Scientist: What is the starting design, and how does it sit on its target?

Colleague: The target is an ABM domain-containing protein from the FCB group of bacteria, and the binder is a nanobody. Both the structures and the binding effects are computed, by scoring modelled complexes, and none of it is measured. Residues are numbered straight along each chain.

Target sequence: MAYLRTTVARWDMDLFSPEAEEIFRRIGTEGVQVFRRQPGFVRYRLMRADASTTVAVAEWESEALGLAGAQNFRAWLGESGIMDHLTLETRAGDLVAAS
Starting nanobody: QVQLVESGGGLVQSGDSLRLSCTASGRTVPYLFVGWYRQAPGKRRELVADINIYGAKRYADSVKGRFTISRDNTKDTVYLQMNSLKPEDTAVYYCNAEFSPTSRYYWGKGTQVTVSS

In the model, the nanobody lies across a helical stretch of the target, from E63 to A75, and a strand running from L88 to A92. From CDR1, F33 rests on target Q71 and R74. In CDR2, D50, N52 and R58 all hydrogen-bond to Q71, while Y54 reaches E63, A64 and L67. In CDR3, E98 forms a salt bridge with R5, R104 forms one with E89, and Y105 lies against R74 and L88.

Scientist: Take that as the baseline. What does the mutant with R to S at position 58 and R to P at position 104 do?

Colleague: It is predicted to bind worse, so the baseline stands. R58 hydrogen-bonds to Q71 and N72, and R104 pairs with E89. The mutant's interface can't be placed with confidence, so its new contacts are unreadable. Neither serine nor proline can form a salt bridge with E89, which may contribute, but the two mutations aren't separated.

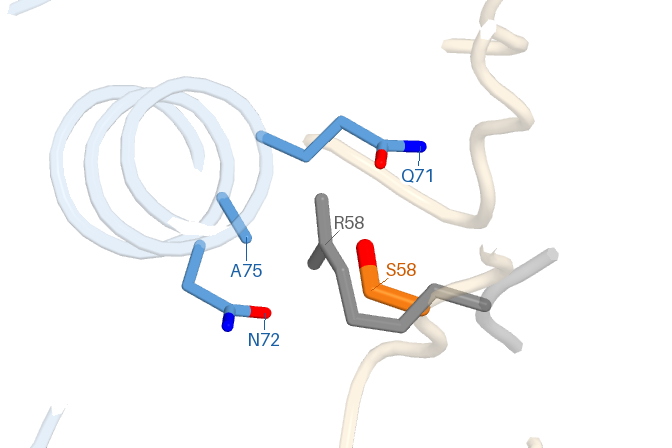
Close-up of R58S near target residues Q71, N72 and A75, with the old side chain gray, the new one orange and the target blue. Here and below, any dashes link polar atoms that lie close in one sampled model; the description keeps to bonds found in a majority of the models.

Scientist: What about Y to M at position 105, in CDR3?

Colleague: This mutation is expected to help, and it joins the baseline. M105 still touches R74 and L88, and its backbone now pairs with that of L88. Nearby, R44 gains a hydrogen bond to the backbone of E79 and E98 touches T90, while N96 loses its hydrogen bond to R74. Methionine is flexible and greasy, which probably suits L88.

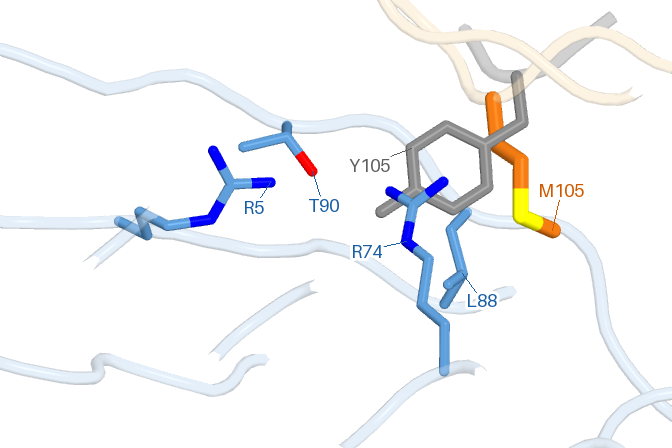
Close-up of Y105M with target residues R5, R74, L88 and T90.

Scientist: Next, N to S at position 52, in CDR2, where the asparagine hydrogen-bonds to Q71 and lies against it.

Colleague: That is predicted to weaken binding greatly, and the baseline keeps N52. The model no longer settles on a reliable interface, so there are no new contacts to compare. Serine is shorter and may hold Q71 less well in this particular background, but that is only a guess.

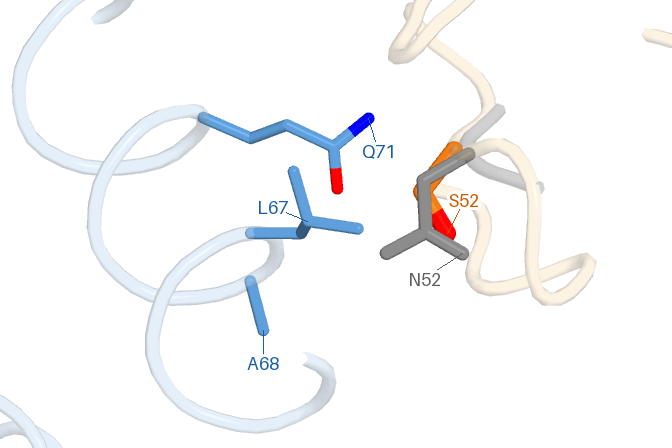
Close-up of N52S with target residues L67, A68 and Q71.

Scientist: Now a mutant with R to I at position 58 and P to G at position 101.

Colleague: It is predicted to bind better and becomes the baseline. I58 gives up the arginine's hydrogen bonds but still covers Q71 and N72. G101 has no lasting contact, where P101 only grazed A92. Elsewhere, F33 reaches A70 and D50 forms a salt bridge with R74, while E98 loses its own bridge to R74. Isoleucine can cover this surface without burying a charge, a plausible benefit, though the pair was tested together.

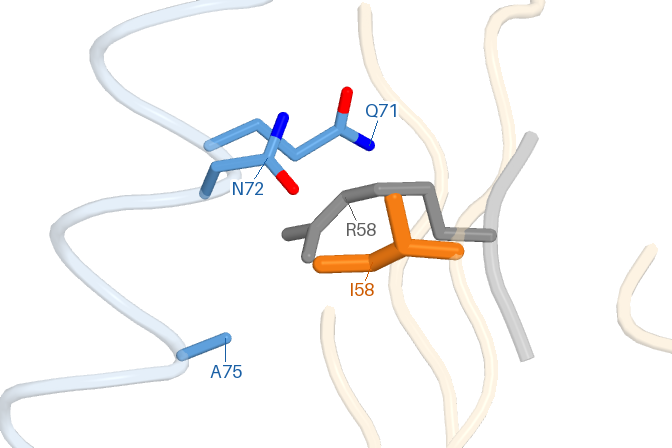
Close-up of R58I with target residues Q71, N72 and A75.

Scientist: And I to N at position 51, also in CDR2?

Colleague: Binding is predicted to stay about the same, so the mutation isn't carried forward. Both the isoleucine and the asparagine only brush Q71. Around them, E98 regains its salt bridge with R74 and M105 touches R74 again, but D50 loses its backbone hydrogen bond to Q71 and its packing there. With so little contact of its own, position 51 probably has little direct influence.

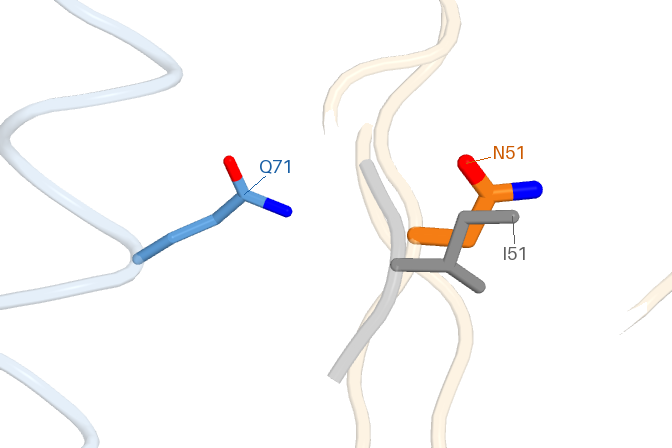
Close-up of I51N with target residue Q71.

Scientist: Then S to N at position 103, in CDR3, where the serine's backbone pairs with that of T90.

Colleague: No real change is predicted, and S103 stays in the baseline. N103 keeps the backbone pairing, and its longer side chain adds packing on T90 and a hydrogen bond to T90's backbone. Meanwhile, D50 loses its salt bridge with R74. The gain and the loss may roughly cancel.

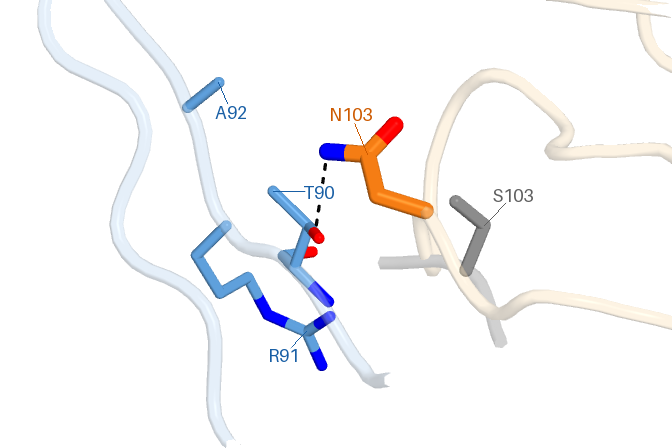
Close-up of S103N with target residues T90, R91 and A92.

Scientist: What of P to T at position 30 together with A to V at position 56?

Colleague: The pair is predicted to strengthen binding, and both mutations are kept. Yet position 30 touches nothing before or after, and V56 keeps the same backbone hydrogen bond to Q71 that A56 made. The visible shift is in the partner of R74: E98 now bridges to it and D50 no longer does. These contacts don't clearly explain the gain.

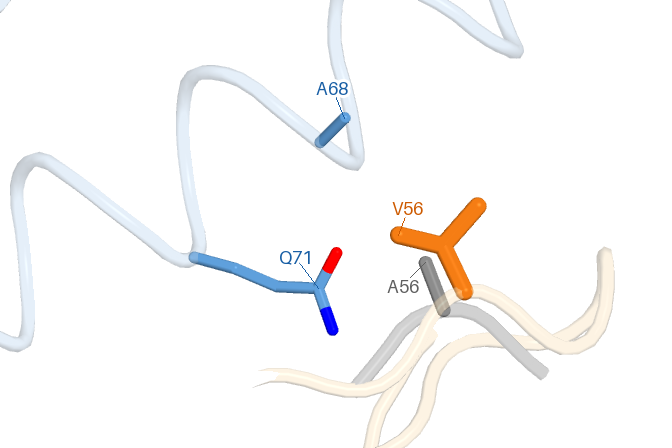
Close-up of A56V with target residues A68 and Q71.

Scientist: Next comes a mutant with four mutations: T to I at position 30, Y to D at position 54, V to T at position 56 and T to S at position 102.

Colleague: It is predicted to bind about as well as the baseline, which stays put. Y54 had hydrogen-bonded to E63 and covered A64 and L67; D54 merely brushes L67. T56 keeps the backbone bond to Q71, I30 touches nothing, and S102 makes only slight contact, as T102 did. The framework gains contacts: Y37 with G78, L47 with E79, and a salt bridge from R45 to D84. Those may offset what the small, charged aspartate gives up.

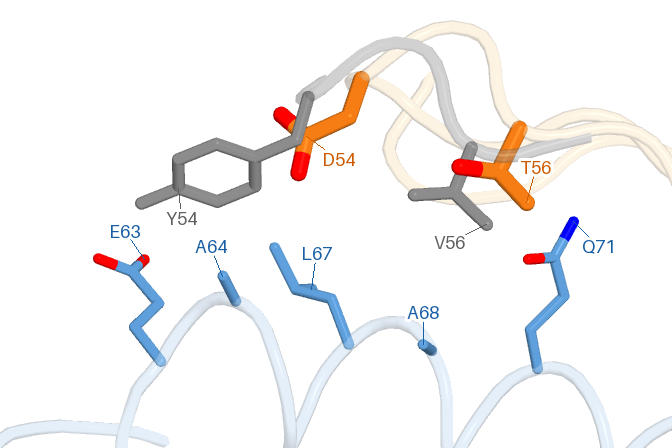
Close-up of Y54D and V56T with target residues E63, A64, L67, A68 and Q71.

Scientist: How about V to A at position 34, in CDR1?

Colleague: It is expected to make little difference, so V34 remains. Neither side chain has a steady contact with the target, and the one recorded shift is that D50 no longer packs against Q71. Trimming a side chain that doesn't touch the target plausibly costs little.

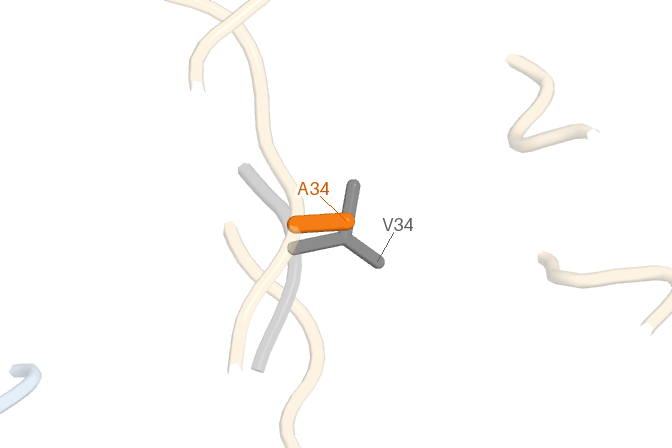
Close-up of V34A, with no target residue close enough to be drawn.

Scientist: Another group of four: K to T at position 57, T to D at position 102, S to P at position 103 and R to L at position 104.

Colleague: The group is expected to help, and all four enter the baseline. P103 keeps the backbone pairing with T90 and adds packing on R91. R104 had drifted to a light touch on L88 and E89 by this stage, whereas L104 settles against E89. T57 has no contact, and D102 only grazes T90. The extra nonpolar contact from P103 and L104 may matter, but no single mutation can take the credit.

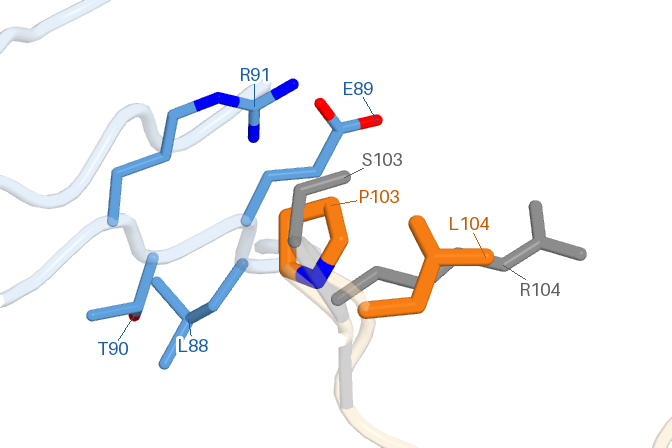
Close-up of S103P and R104L with target residues L88, E89, T90 and R91.

Scientist: Against this newer baseline, what does N to S at position 52 do?

Colleague: Here it is predicted to bind better, and S52 is carried forward. That reverses the earlier result for the same mutation. S52 loses the hydrogen bond to Q71 but still packs on it. Y37 and L47 now touch G78, and R45's backbone bonds to D84, while Y54 lets go of E63. The smaller serine may allow a closer fit by the framework, so its value seems to depend on the surrounding sequence.

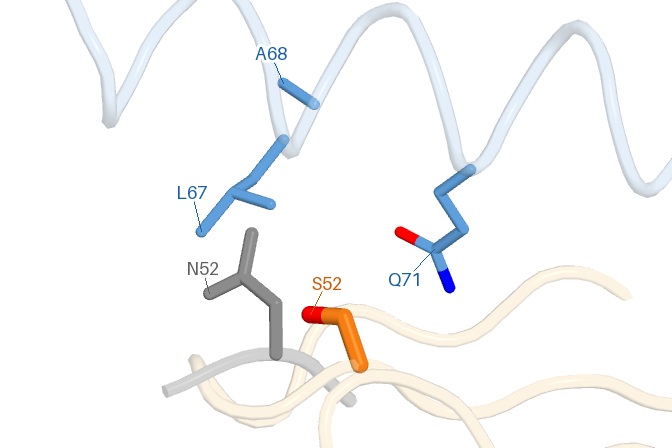
Close-up of N52S in the newer baseline with target residues L67, A68 and Q71.

Scientist: Now S to N at position 100, in CDR3.

Colleague: This one is predicted to bind worse, so S100 stays. Neither residue makes a steady contact with the target, and no other contact is seen to change. The contacts simply don't explain the loss.

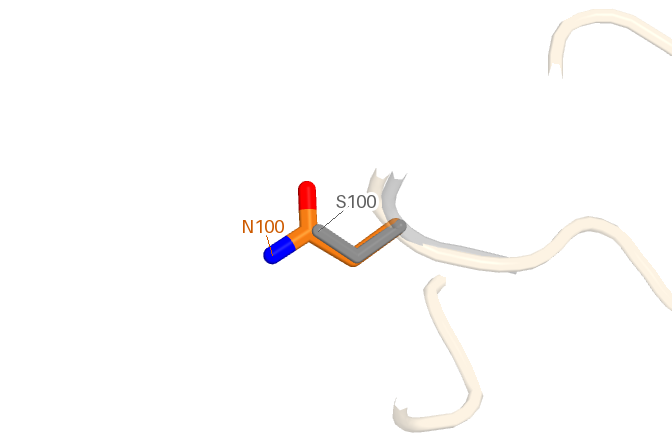
Close-up of S100N, with no target residue close enough to be drawn.

Scientist: And F to I at position 33? That phenylalanine now covers L67, A70, Q71 and R74.

Colleague: Binding is predicted to be far weaker, and F33 is retained. The interface can no longer be modelled with confidence. Isoleucine is greasy too, but it is smaller and has no aromatic ring, so it probably can't cover the same patch.

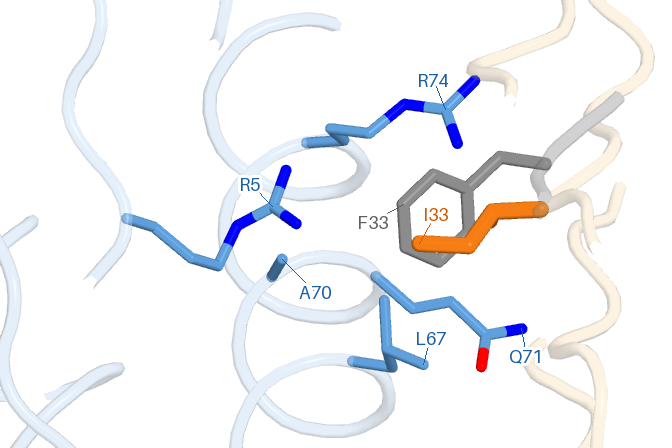
Close-up of F33I with target residues R5, L67, A70, Q71 and R74.

Scientist: What about F to E at position 33, S to H at position 52, V to T at position 56 and M to F at position 105, all in one mutant?

Colleague: It is predicted to bind far worse, and the baseline is unchanged. Again no trustworthy interface emerges, so the fate of M105's contacts with M83 and L88 can't be read. Placing a charged glutamate where F33 met L67 and A70 is a likely problem, but the four mutations can't be told apart.

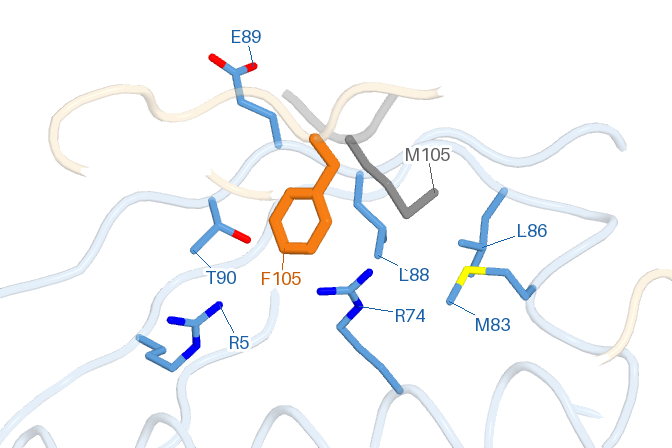
Close-up of M105F with target residues R5, R74, M83, L86, L88, E89 and T90.

Scientist: Then L to V at position 32, F to L at position 33, D to N at position 50 and P to L at position 103.

Colleague: This mutant is expected to hurt binding badly, so none of it is kept. This time the contacts are readable. L33 keeps Q71 and R74 but loses L67 and A70, though V32 now packs on L67. N50 still bonds to Q71 but, being uncharged, cannot form D50's salt bridge with R74. L103 loses the backbone pairing with T90, and R45 lets go of D84. Any of these losses could contribute.

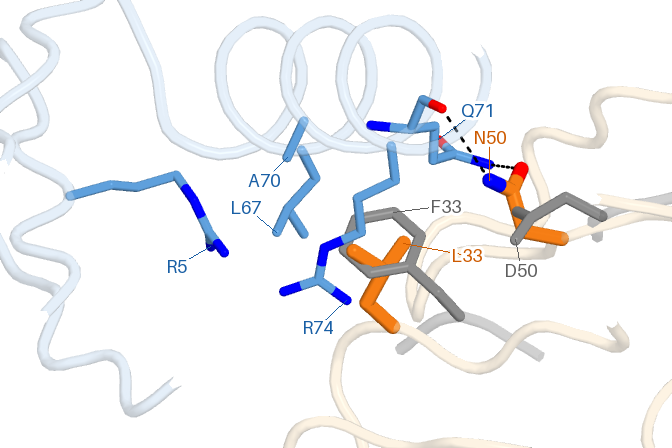
Close-up of F33L and D50N with target residues R5, L67, A70, Q71 and R74.

Scientist: Finally, V to A at position 34 combined with S to N at position 100.

Colleague: The pair is predicted to weaken binding, and the baseline holds. A34 brushes R74 just as V34 does, and N100 touches nothing. R45 loses its backbone bond to D84, L47 leaves G78, and N96 loses its backbone bond to R74. S100N also looks harmful alone, while V34A alone looked neutral in an earlier baseline, so position 100 is the likelier culprit.

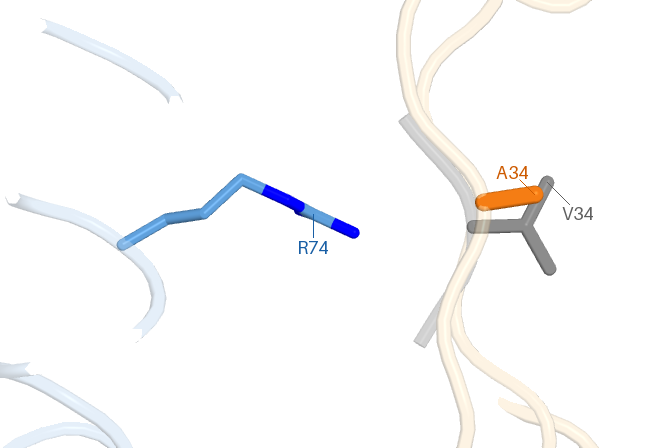
Close-up of V34A with target residue R74.

Scientist: So which design comes out best?

Colleague: It is the baseline that took in N52S, and it is predicted to bind far better than the starting nanobody.

Best design: QVQLVESGGGLVQSGDSLRLSCTASGRTVTYLFVGWYRQAPGKRRELVADISIYGVTIYADSVKGRFTISRDNTKDTVYLQMNSLKPEDTAVYYCNAEFSGDPLMYWGKGTQVTVSS

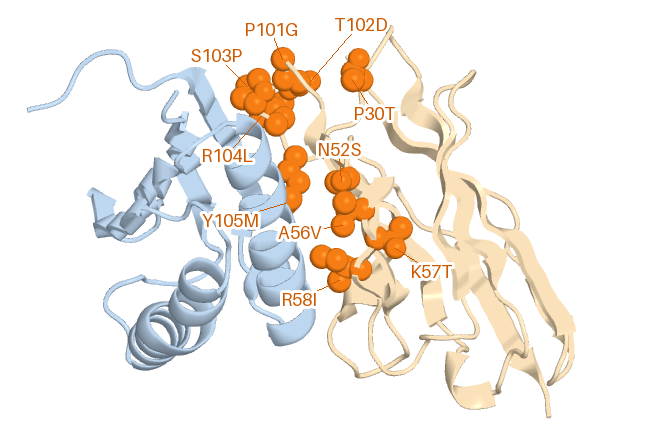
The whole final complex, with the target pale blue, the binder pale orange and the side chains that differ from the start shown as orange spheres.

Scientist: What does this target want from a binder?

Colleague: The predictions favor a large aromatic at position 33, over L67, A70, Q71 and R74. Isoleucine alone fares far worse there, and the mutants carrying glutamate or leucine do too, though alongside other mutations. They also favor acids near the target's arginines: E98 bridges to R5 and R74, and D50 to R74. The case for D50 is less certain, because its loss was tested only within a group.

Along the strand, M105 beats tyrosine at L88. P103 and L104 suit R91 and E89 as part of a successful group, and the backbone pairing with T90 looks worth preserving. In CDR2, I58 covers Q71 and N72 without a charge, though it arrived alongside P101G. A small serine at position 52 helps only in the later background. The framework contributes as well, with R45 on D84 and Y37 and L47 around G78.

As for what to avoid, the predictions speak against shrinking or charging position 33, and against asparagine at position 100, even though the contacts don't say why. They also advise retesting a rejected mutation once its surroundings have changed, as position 52 shows.